# Designing a minibinder for a bacterial DUF1499 protein

The target is a bacterial DUF1499 domain-containing protein.

Target sequence: MGWLAGKRPTDLGVRGGRLKPAPSTPNAVHSQVKGGVHAIEPFGYRASRHDAMEAIAQIVAGMKGARIVARSDDYLYAEFETAWLGFVDDVEFYAPPETKVVHVRSASRLGHSDLGVNRRRVEAIRARFSERGL

Starting binder: QKHPDLSEVAQELIELLAIFVFKGLSPEERRRYRSPFKEVVKEHGITEKEIEKAIKEAVKEYGIDDKTLKELIKVAKEFFKALR

This is the structural model for those sequences.
């Protein structure tokens, strides 16, 4: 267990087509937020939703410190634990039907500022996702 | 070349310092968090100067204001003083 892991949230998931709102602190990114420090682009795809979600699962499973916690046809939740102090970020992906986008929320469990870690993680995943040509 | 990017270790240490600046921590939490800071710093030979440089780079990159920068450096100096 990481020294700074915190407690796993019990209120993650999708409700009314939306991921949990962004926190007030600058330690998260969220693709369903318009503008501001939390805003980030969703992942666009042209293939099937299944292929898009499978690719994300494979990418995440291969990333340092990642652990997939929950997965369904349209949703994936993973924890990312940092190497030295054991901070945990909670990362969620949601693919609404017929939108051809995968929304993402990546948020630090503890702290105030993540120093851009959540944004960099999402962009690294996006880069690998884009290489798949989906 | 020693730190061509913000190292993972330095970044995690700065995240911990940010907790001290922005959260009200109990005395138990302060003792709990100080120990891992101290261990990581000693294990990797990280200097106060390197942390201060990394703080300045992170603040500039992520648009954190001058007040926050000063507080982060102040807390870093307090932690390094406690190591001596």
């Amino acid at each position: 267990m990481g020294w700074l892991a915190g407690k796993r949230p019990t209120d993650l998931g999708v409700r009314g087509g939306r991921l949990k709102p962004a926190p007030s602190t600058p330690n998260a990114v969220h693709s369903q937020v318009k503008g501001g420090v939390h805003a980030i682009e969703p992942f666009g795809y042209r293939a099937s939703r299944h292929d898009a979600m499978e690719a994300i699962a494979q990418i995440v499973a291969g990333m340092k410190g990642a652990r997939i916690v929950a997965r369904s046809d349209d949703y994936l939740y993973a924890e990312f634990e940092t190497a030295w102090l054991g901070f945990v970020d909670d990362v969620e992906f949601y693919a609404p039907p017929e939108t051809k986008v995968v929304h993402v929320r990546s948020a630090s469990r503890l702290g105030h500022s993540d120093l851009g870690v959540n944004r960099r993680r999402v962009e690294a995943i996006r880069a690998r996702f884009s290489e798949r040509g989906l | 070349q020693k730190h061509p990017d913000l190292s993972e270790v330095a970044q995690e240490l700065i995240e911990l310092l940010a907790i001290f600046v922005f959260k009200g921590l109990s005395p138990e939490e302060r003792r709990r968090y100080r120990s891992p800071f101290k261990e990581v710093v000693k294990e990797h030979g990280i200097t106060e100067k390197e942390i201060e440089k990394a703080i300045k780079e992170a603040v500039k990159e992520y648009g954190i204001d001058d007040k926050t920068l000063k507080e982060l450096i102040k807390v870093a100096k307090e932690f390094f003083k406690a190591l001596r």

The structures and binding effects described here may be plausible, but all are computed, not measured.

## Helix 1 and the surface around target F87

What happens when the binder takes E15M and F22H? In its first helix, E15 lies against target F87 and L115, while F22 rests on target H112.

Prediction: The pair is predicted to be very helpful, and this variant becomes the working design. Binder M15 keeps the old contacts and adds target D114, H22 stays on target H112, and binder L16 now reaches target L4. Methionine probably suits the greasy F87/L115 patch better than a charged glutamate, though the effects of the two swaps cannot be separated.

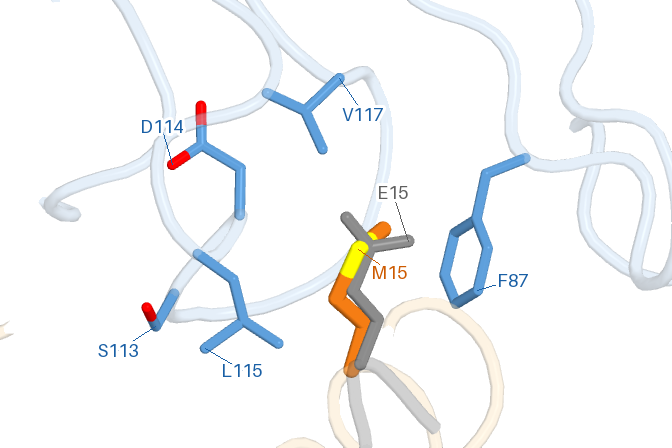
E15M, with the old side chain in gray, the new one in orange, and target residues including F87, D114 and L115 in blue. Throughout, dashed lines are the polar contacts of just the one model drawn; the text goes by what most predictions agree on, which may be fewer bonds.

Does S7A make a difference? Binder S7 sits in a loop and has no lasting contact with the target.

Prediction: The swap is predicted to be harmless but no gain, so it is not kept. Alanine does not engage the target either, which likely explains the result.

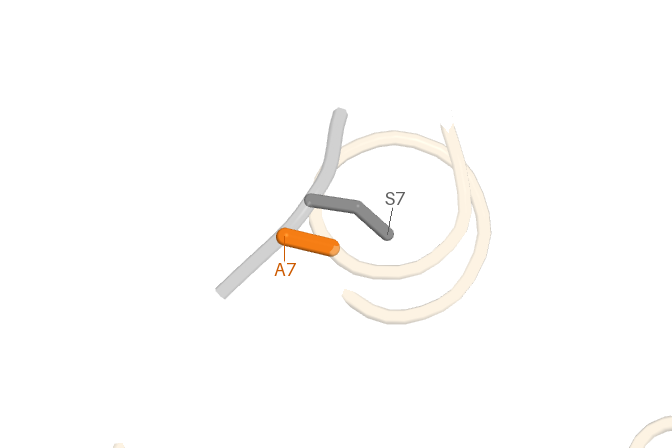
S7A, with no target residue near enough to be drawn.

How about I19R, R32S and I64L together? Binder I19 lies against target F87 and G111. R32, in helix 2, only grazes target W3, and the binder's loop residue I64 brushes target L115.

Prediction: This set is predicted to be severely damaging. No reliable bound arrangement emerges. A long, charged arginine may fit poorly beside target F87, but the other swaps could contribute.

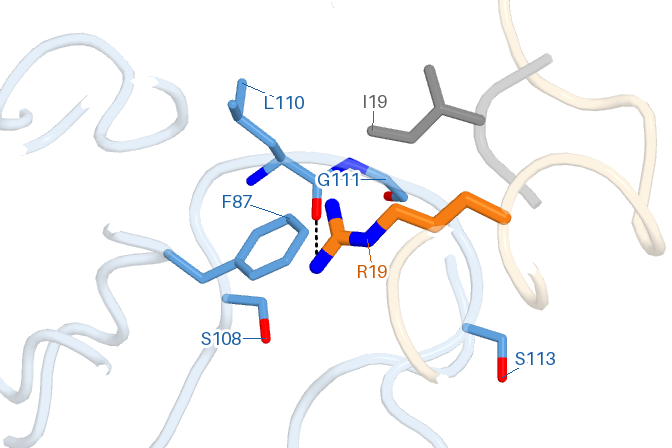
I19R beside target F87, L110 and G111.

## The target's W84 loop and N-terminus

What do E8V, E12T and F37W do? Binder E8 forms a salt bridge with target K64 and touches target W84. Binder E12 nestles against the target, hydrogen-bonding to its T82 and the backbone of its A83, W84 and L85. F37, in helix 2, makes no regular contact.

Prediction: The variant is predicted to be very harmful, and its place on the target becomes uncertain. Valine cannot form a salt bridge, and threonine is probably too short to reproduce glutamate's hydrogen bonds.

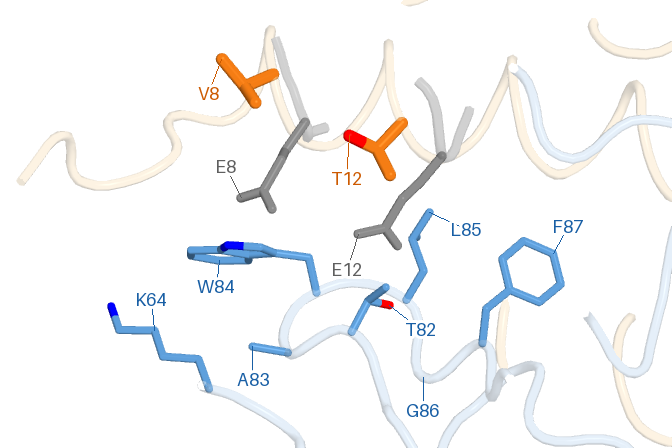
E12T and E8V with target K64 and the stretch from T82 to F87.

What follows from L16A and Y33I? Binder L16 touches target L4 and L85, and Y33, in helix 2, also leans on target L4.

Prediction: These swaps are predicted to be harmful. A16 only skims target L4, L85 and F87, while I33 has no stable contact. The smaller side chains seem to leave this hydrophobic surface poorly covered.

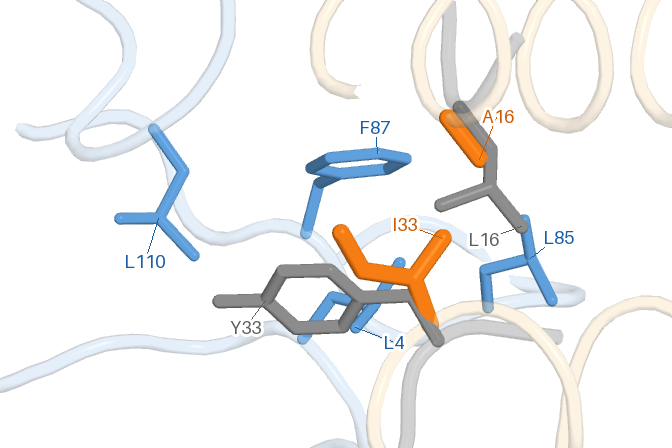
L16A and Y33I near target L4, L85 and F87.

How does the binder respond to Q1A, V9Q and E39D? Its terminal Q1 has no regular partner, V9 sits against target W84, and E39, in helix 2, grazes target W3.

Prediction: The combination is predicted to be damaging. A1 remains unengaged, Q9 still meets target W84, and D39 loses target W3, although binder Y62 gains packing against target R120. A polar glutamine may be a poorer partner for tryptophan, but the contacts give no clear cause.

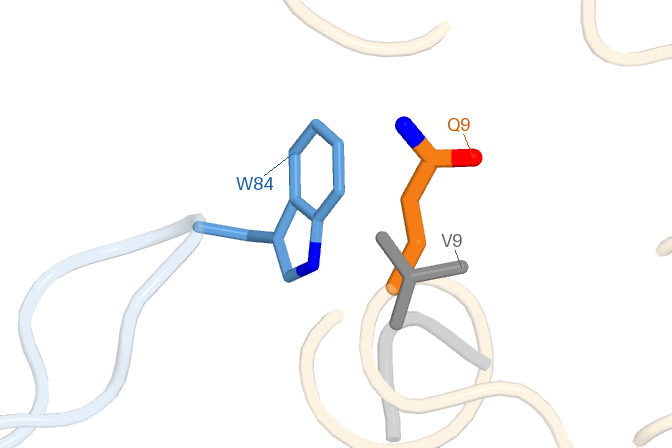
V9Q next to target W84.

## Along helix 1

What does I19L do by itself? Binder I19 contacts target F87 and G111, and leucine is the same size with different branching.

Prediction: Leucine is predicted to be tolerated, with no real change, so the working design keeps isoleucine. L19 retains target G111 but loses F87, suggesting that this particular contact is dispensable.

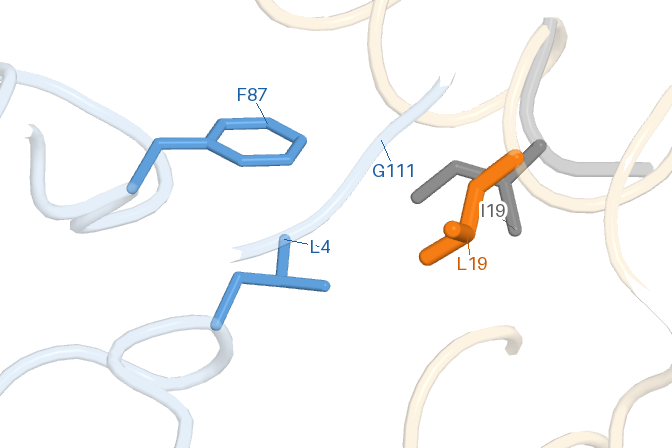
I19L with target L4, F87 and G111.

What if E8R is paired with F37L? Binder E8 pairs with target K64 and lies against target W84, while binder F37 has no persistent target contact.

Prediction: The pair is predicted to be highly damaging, leaving no convincing complex. Arginine would put a positive charge near target K64, and losing F37 might disturb the binder's own packing. Both positions also changed together earlier, so either could be responsible.

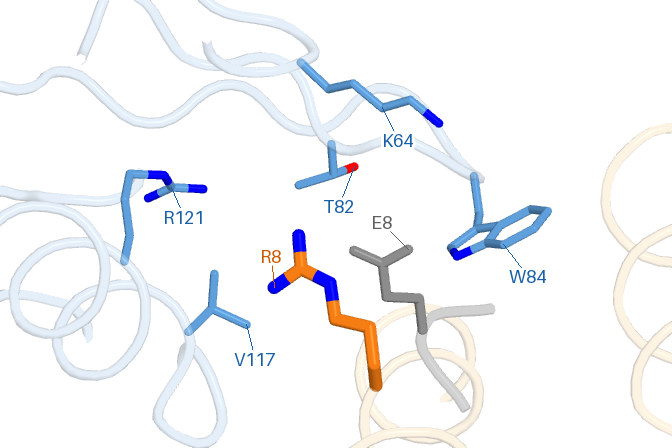
E8R among target K64, W84 and R121.

Where do E12D, L13Q and M15Y lead? Binder E12 hydrogen-bonds to target T82 and the adjoining loop, L13 brushes target L85, and M15 covers target F87, D114 and L115.

Prediction: Together they are predicted to be very harmful. The binder cannot be placed with confidence. Aspartate keeps the charge but may fall short of the loop, while tyrosine may crowd the space that flexible methionine fills.

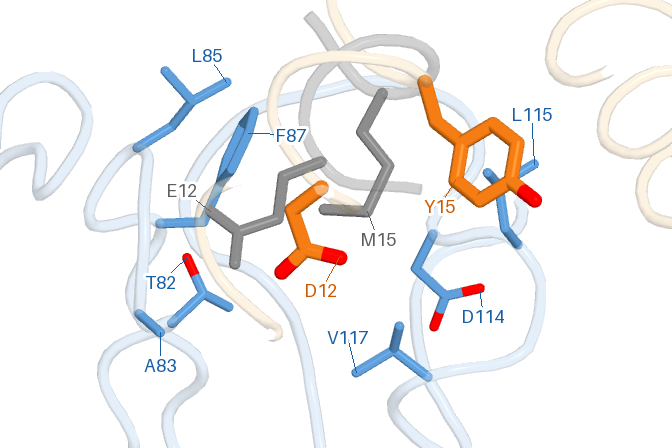
E12D and M15Y, overlaid on the working design's pose, with target T82, L85, F87 and L115.

What comes of V9E, L16Q and E39P? Binder V9 touches target W84, L16 meets target L4 and L85, and E39 lightly contacts target W3.

Prediction: This variant is predicted to be strongly damaging, with no dependable binding geometry. Hydrophobic contacts give way to polar side chains, and proline may distort helix 2; any of these could matter.

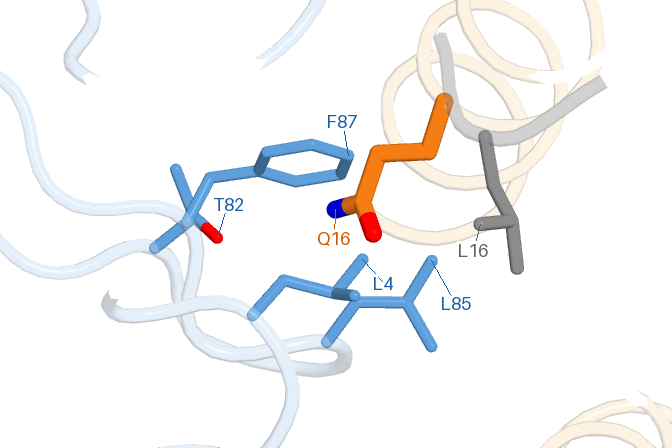
L16Q, superimposed on the working design's pose, near target L4, L85 and F87.

And I19T alone? Here a smaller, polar side chain replaces the binder isoleucine that touches target F87 and G111.

Prediction: Threonine is predicted to be harmful. T19 keeps only target G111, and binder Q11 loses its hydrogen bond to target R120. Since leucine also gave up target F87 without penalty, reduced hydrophobic bulk is a likelier explanation than that lost contact.

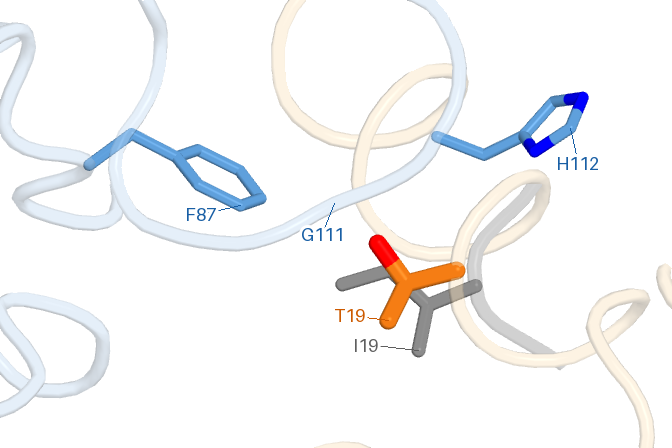
I19T beside target F87, G111 and H112.

## Around target L85 and L115

What is the effect of L13F with V40E? Binder L13 grazes target L85, and V40, in helix 2, sits against that same leucine.

Prediction: The swaps are predicted to be very damaging. F13 only skims target W84 and L85, and E40 trades target L85 for W84. Binder Q11 and Y33 pick up target V117 and W3, respectively, but binder Y62 loses its hydrogen bond to the backbone of target L115. A charge on this greasy surface, or the larger ring, may shift the binder.

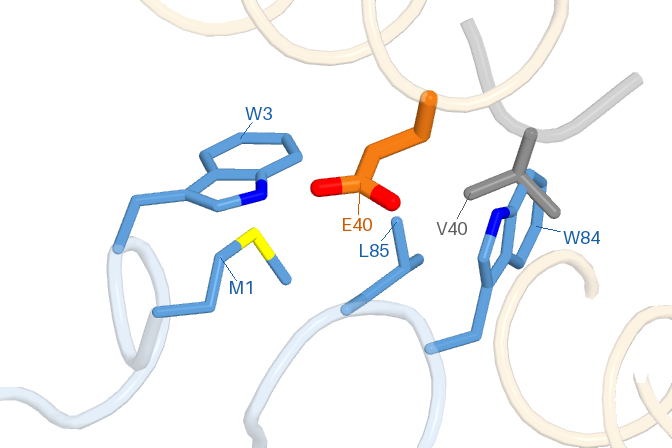
V40E with target W3, W84 and L85.

How does A18L fare? Binder A18, in helix 1, makes no sustained contact with the target.

Prediction: This single swap is predicted to be advantageous, and it joins the working design. L18 lightly touches target H112, S113 and L115. The longer side chain plausibly extends the edge of the interface to a loop that alanine could not reach.

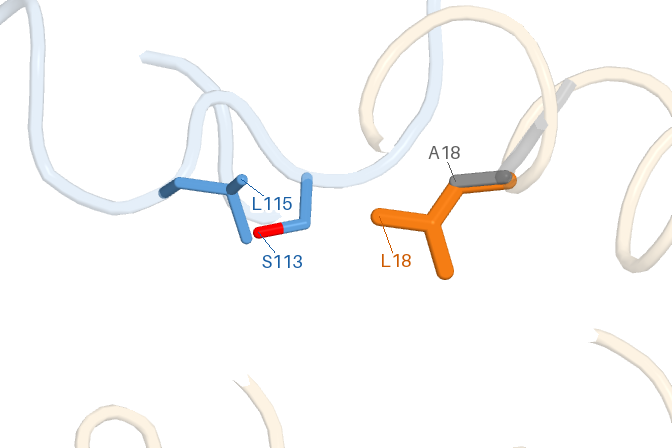
A18L near target S113 and L115.

What about I14E, M15Q and Y33R? Binder I14 rests on target L115, M15 on target F87, D114 and L115, and Y33 on target L4.

Prediction: The trio is predicted to be severely harmful, and no well-defined complex results. Each swap puts a charged or more polar group against a target leucine, which probably undermines hydrophobic packing.

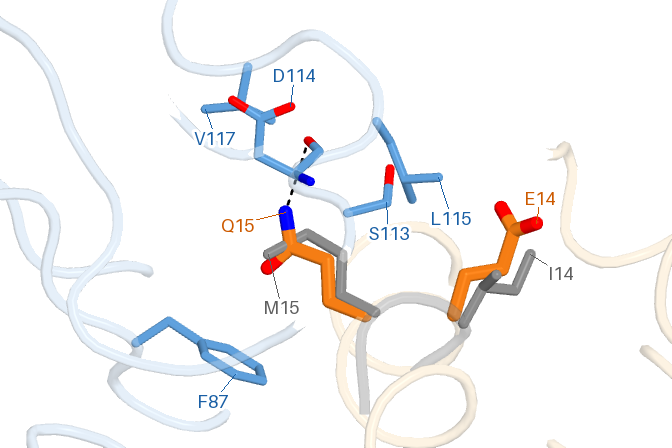
M15Q and I14E facing target F87, D114 and L115.

## The target's W84 and L115 loops

What do V9A and Y62H bring? Binder V9 touches target W84. Y62, in helix 3, lies against target L115 and hydrogen-bonds to both its backbone and target R120.

Prediction: The pair is predicted to be tolerated, without benefit, and is not carried forward. A9 still meets target W84. H62 keeps the packing and backbone bond at target L115 but loses target R120, which may therefore be an optional partner.

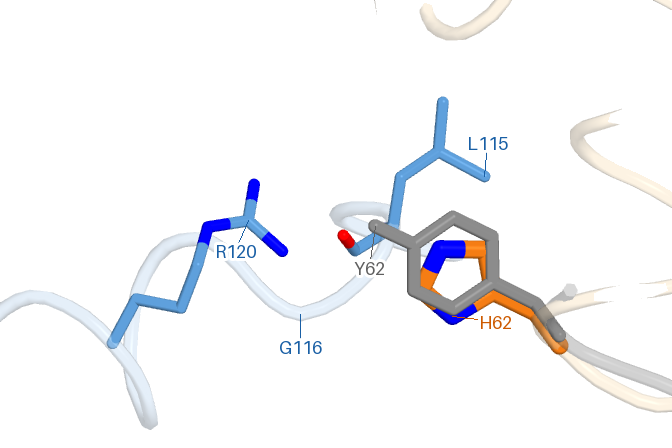
Y62H with target L115, G116 and R120.

How do E12R, M15V and I19Y play out? Binder E12 bonds to target T82 and the W84 loop, M15 contacts target F87, D114 and L115, and I19 meets target F87 and G111.

Prediction: They are predicted to be highly damaging, with no trustworthy placement of the binder. Arginine's side chain cannot accept hydrogen bonds as glutamate's does, and the other swaps may spoil the fit around target F87.

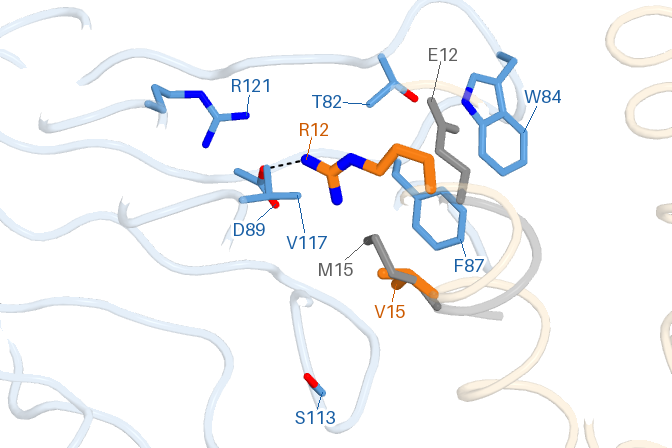
E12R and M15V near target T82, W84 and F87.

What happens with E12F, H22S and K23H? Binder E12 hydrogen-bonds along target T82 to L85, H22 rests on target H112, and the binder's loop residue K23 brushes target T25 and G111.

Prediction: This set is predicted to be very harmful. The bound structure is too uncertain to read. Phenylalanine offers none of glutamate's hydrogen bonds, a likely cause, though the accompanying swaps may add to it.

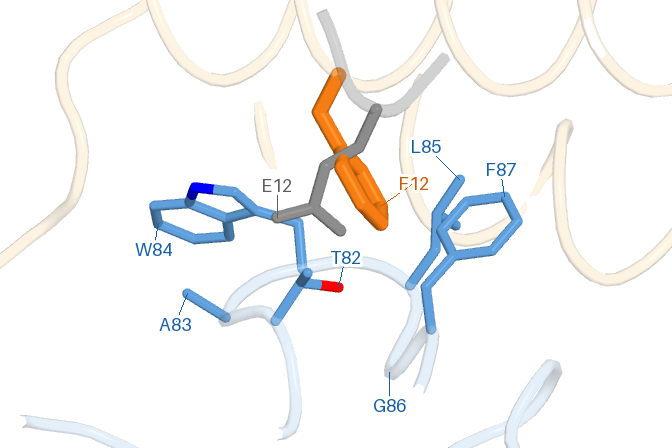
E12F, laid over the working design's pose, beside target T82 through F87.

What results from D5E, H44A and Y62H? Binder D5 is a loop residue without a regular partner, and H44, in helix 2, touches target W84. Y62 lies on target L115, hydrogen-bonding to its backbone and to target R120.

Prediction: The variant is predicted to be helpful, and all three swaps are kept. E5 stays unengaged, and H62 holds target L115 while losing R120. A44 still touches target W84, now joined by binder V40 and E43. The small alanine may let helix 2 settle more closely around the tryptophan, but no variant tests it alone.

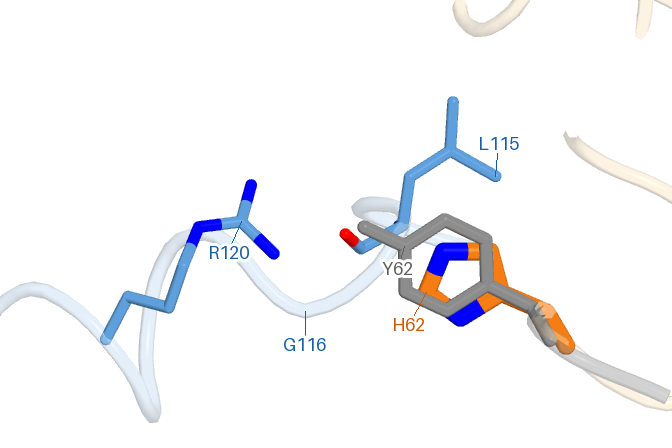
Y62H alongside target L115, G116 and R120.

## The whole interface

The best design carries D5E, E15M, A18L, F22H, H44A and Y62H. Together these swaps are predicted to be highly advantageous over the start, and the interface is modelled with confidence.

Final binder: QKHPELSEVAQELIMLLLIFVHKGLSPEERRRYRSPFKEVVKEAGITEKEIEKAIKEAVKEHGIDDKTLKELIKVAKEFFKALR

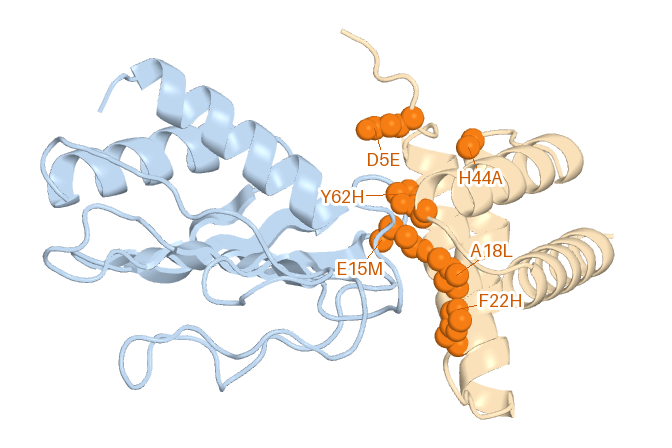
The final complex, with the target in pale blue, the binder in pale orange, and side chains that differ from the start as orange spheres.

The predictions favor a largely hydrophobic binder face. On helix 1, that means I14 and a flexible M15 against target L115, with M15 also covering target F87, and L16 over target L4 and L85. Isoleucine or leucine suits binder position 19, and leucine at 18 is the only gain traced to a single swap. On helix 2, the favored design places Y33 against target L4, P36 and E39 against target W3, and V40 against target W3, W84 and L85. Small nonpolar residues at binder positions 9 and 44 appear to suit target W84.

The predictions also favor keeping the binder's polar anchors: E12 for target T82 and the neighboring backbone, E8 opposite target K64, and tyrosine or histidine at 62 for the backbone of target L115. Every variant altering E8 or E12 is predicted to be very harmful, though each includes other swaps.

They argue against replacing those glutamates, shrinking binder L16 and Y33 together, or putting polar or charged side chains at binder positions 14, 15, 16, 19 and 40. Of these cautions, only the one at position 19 has the support of a swap tested alone.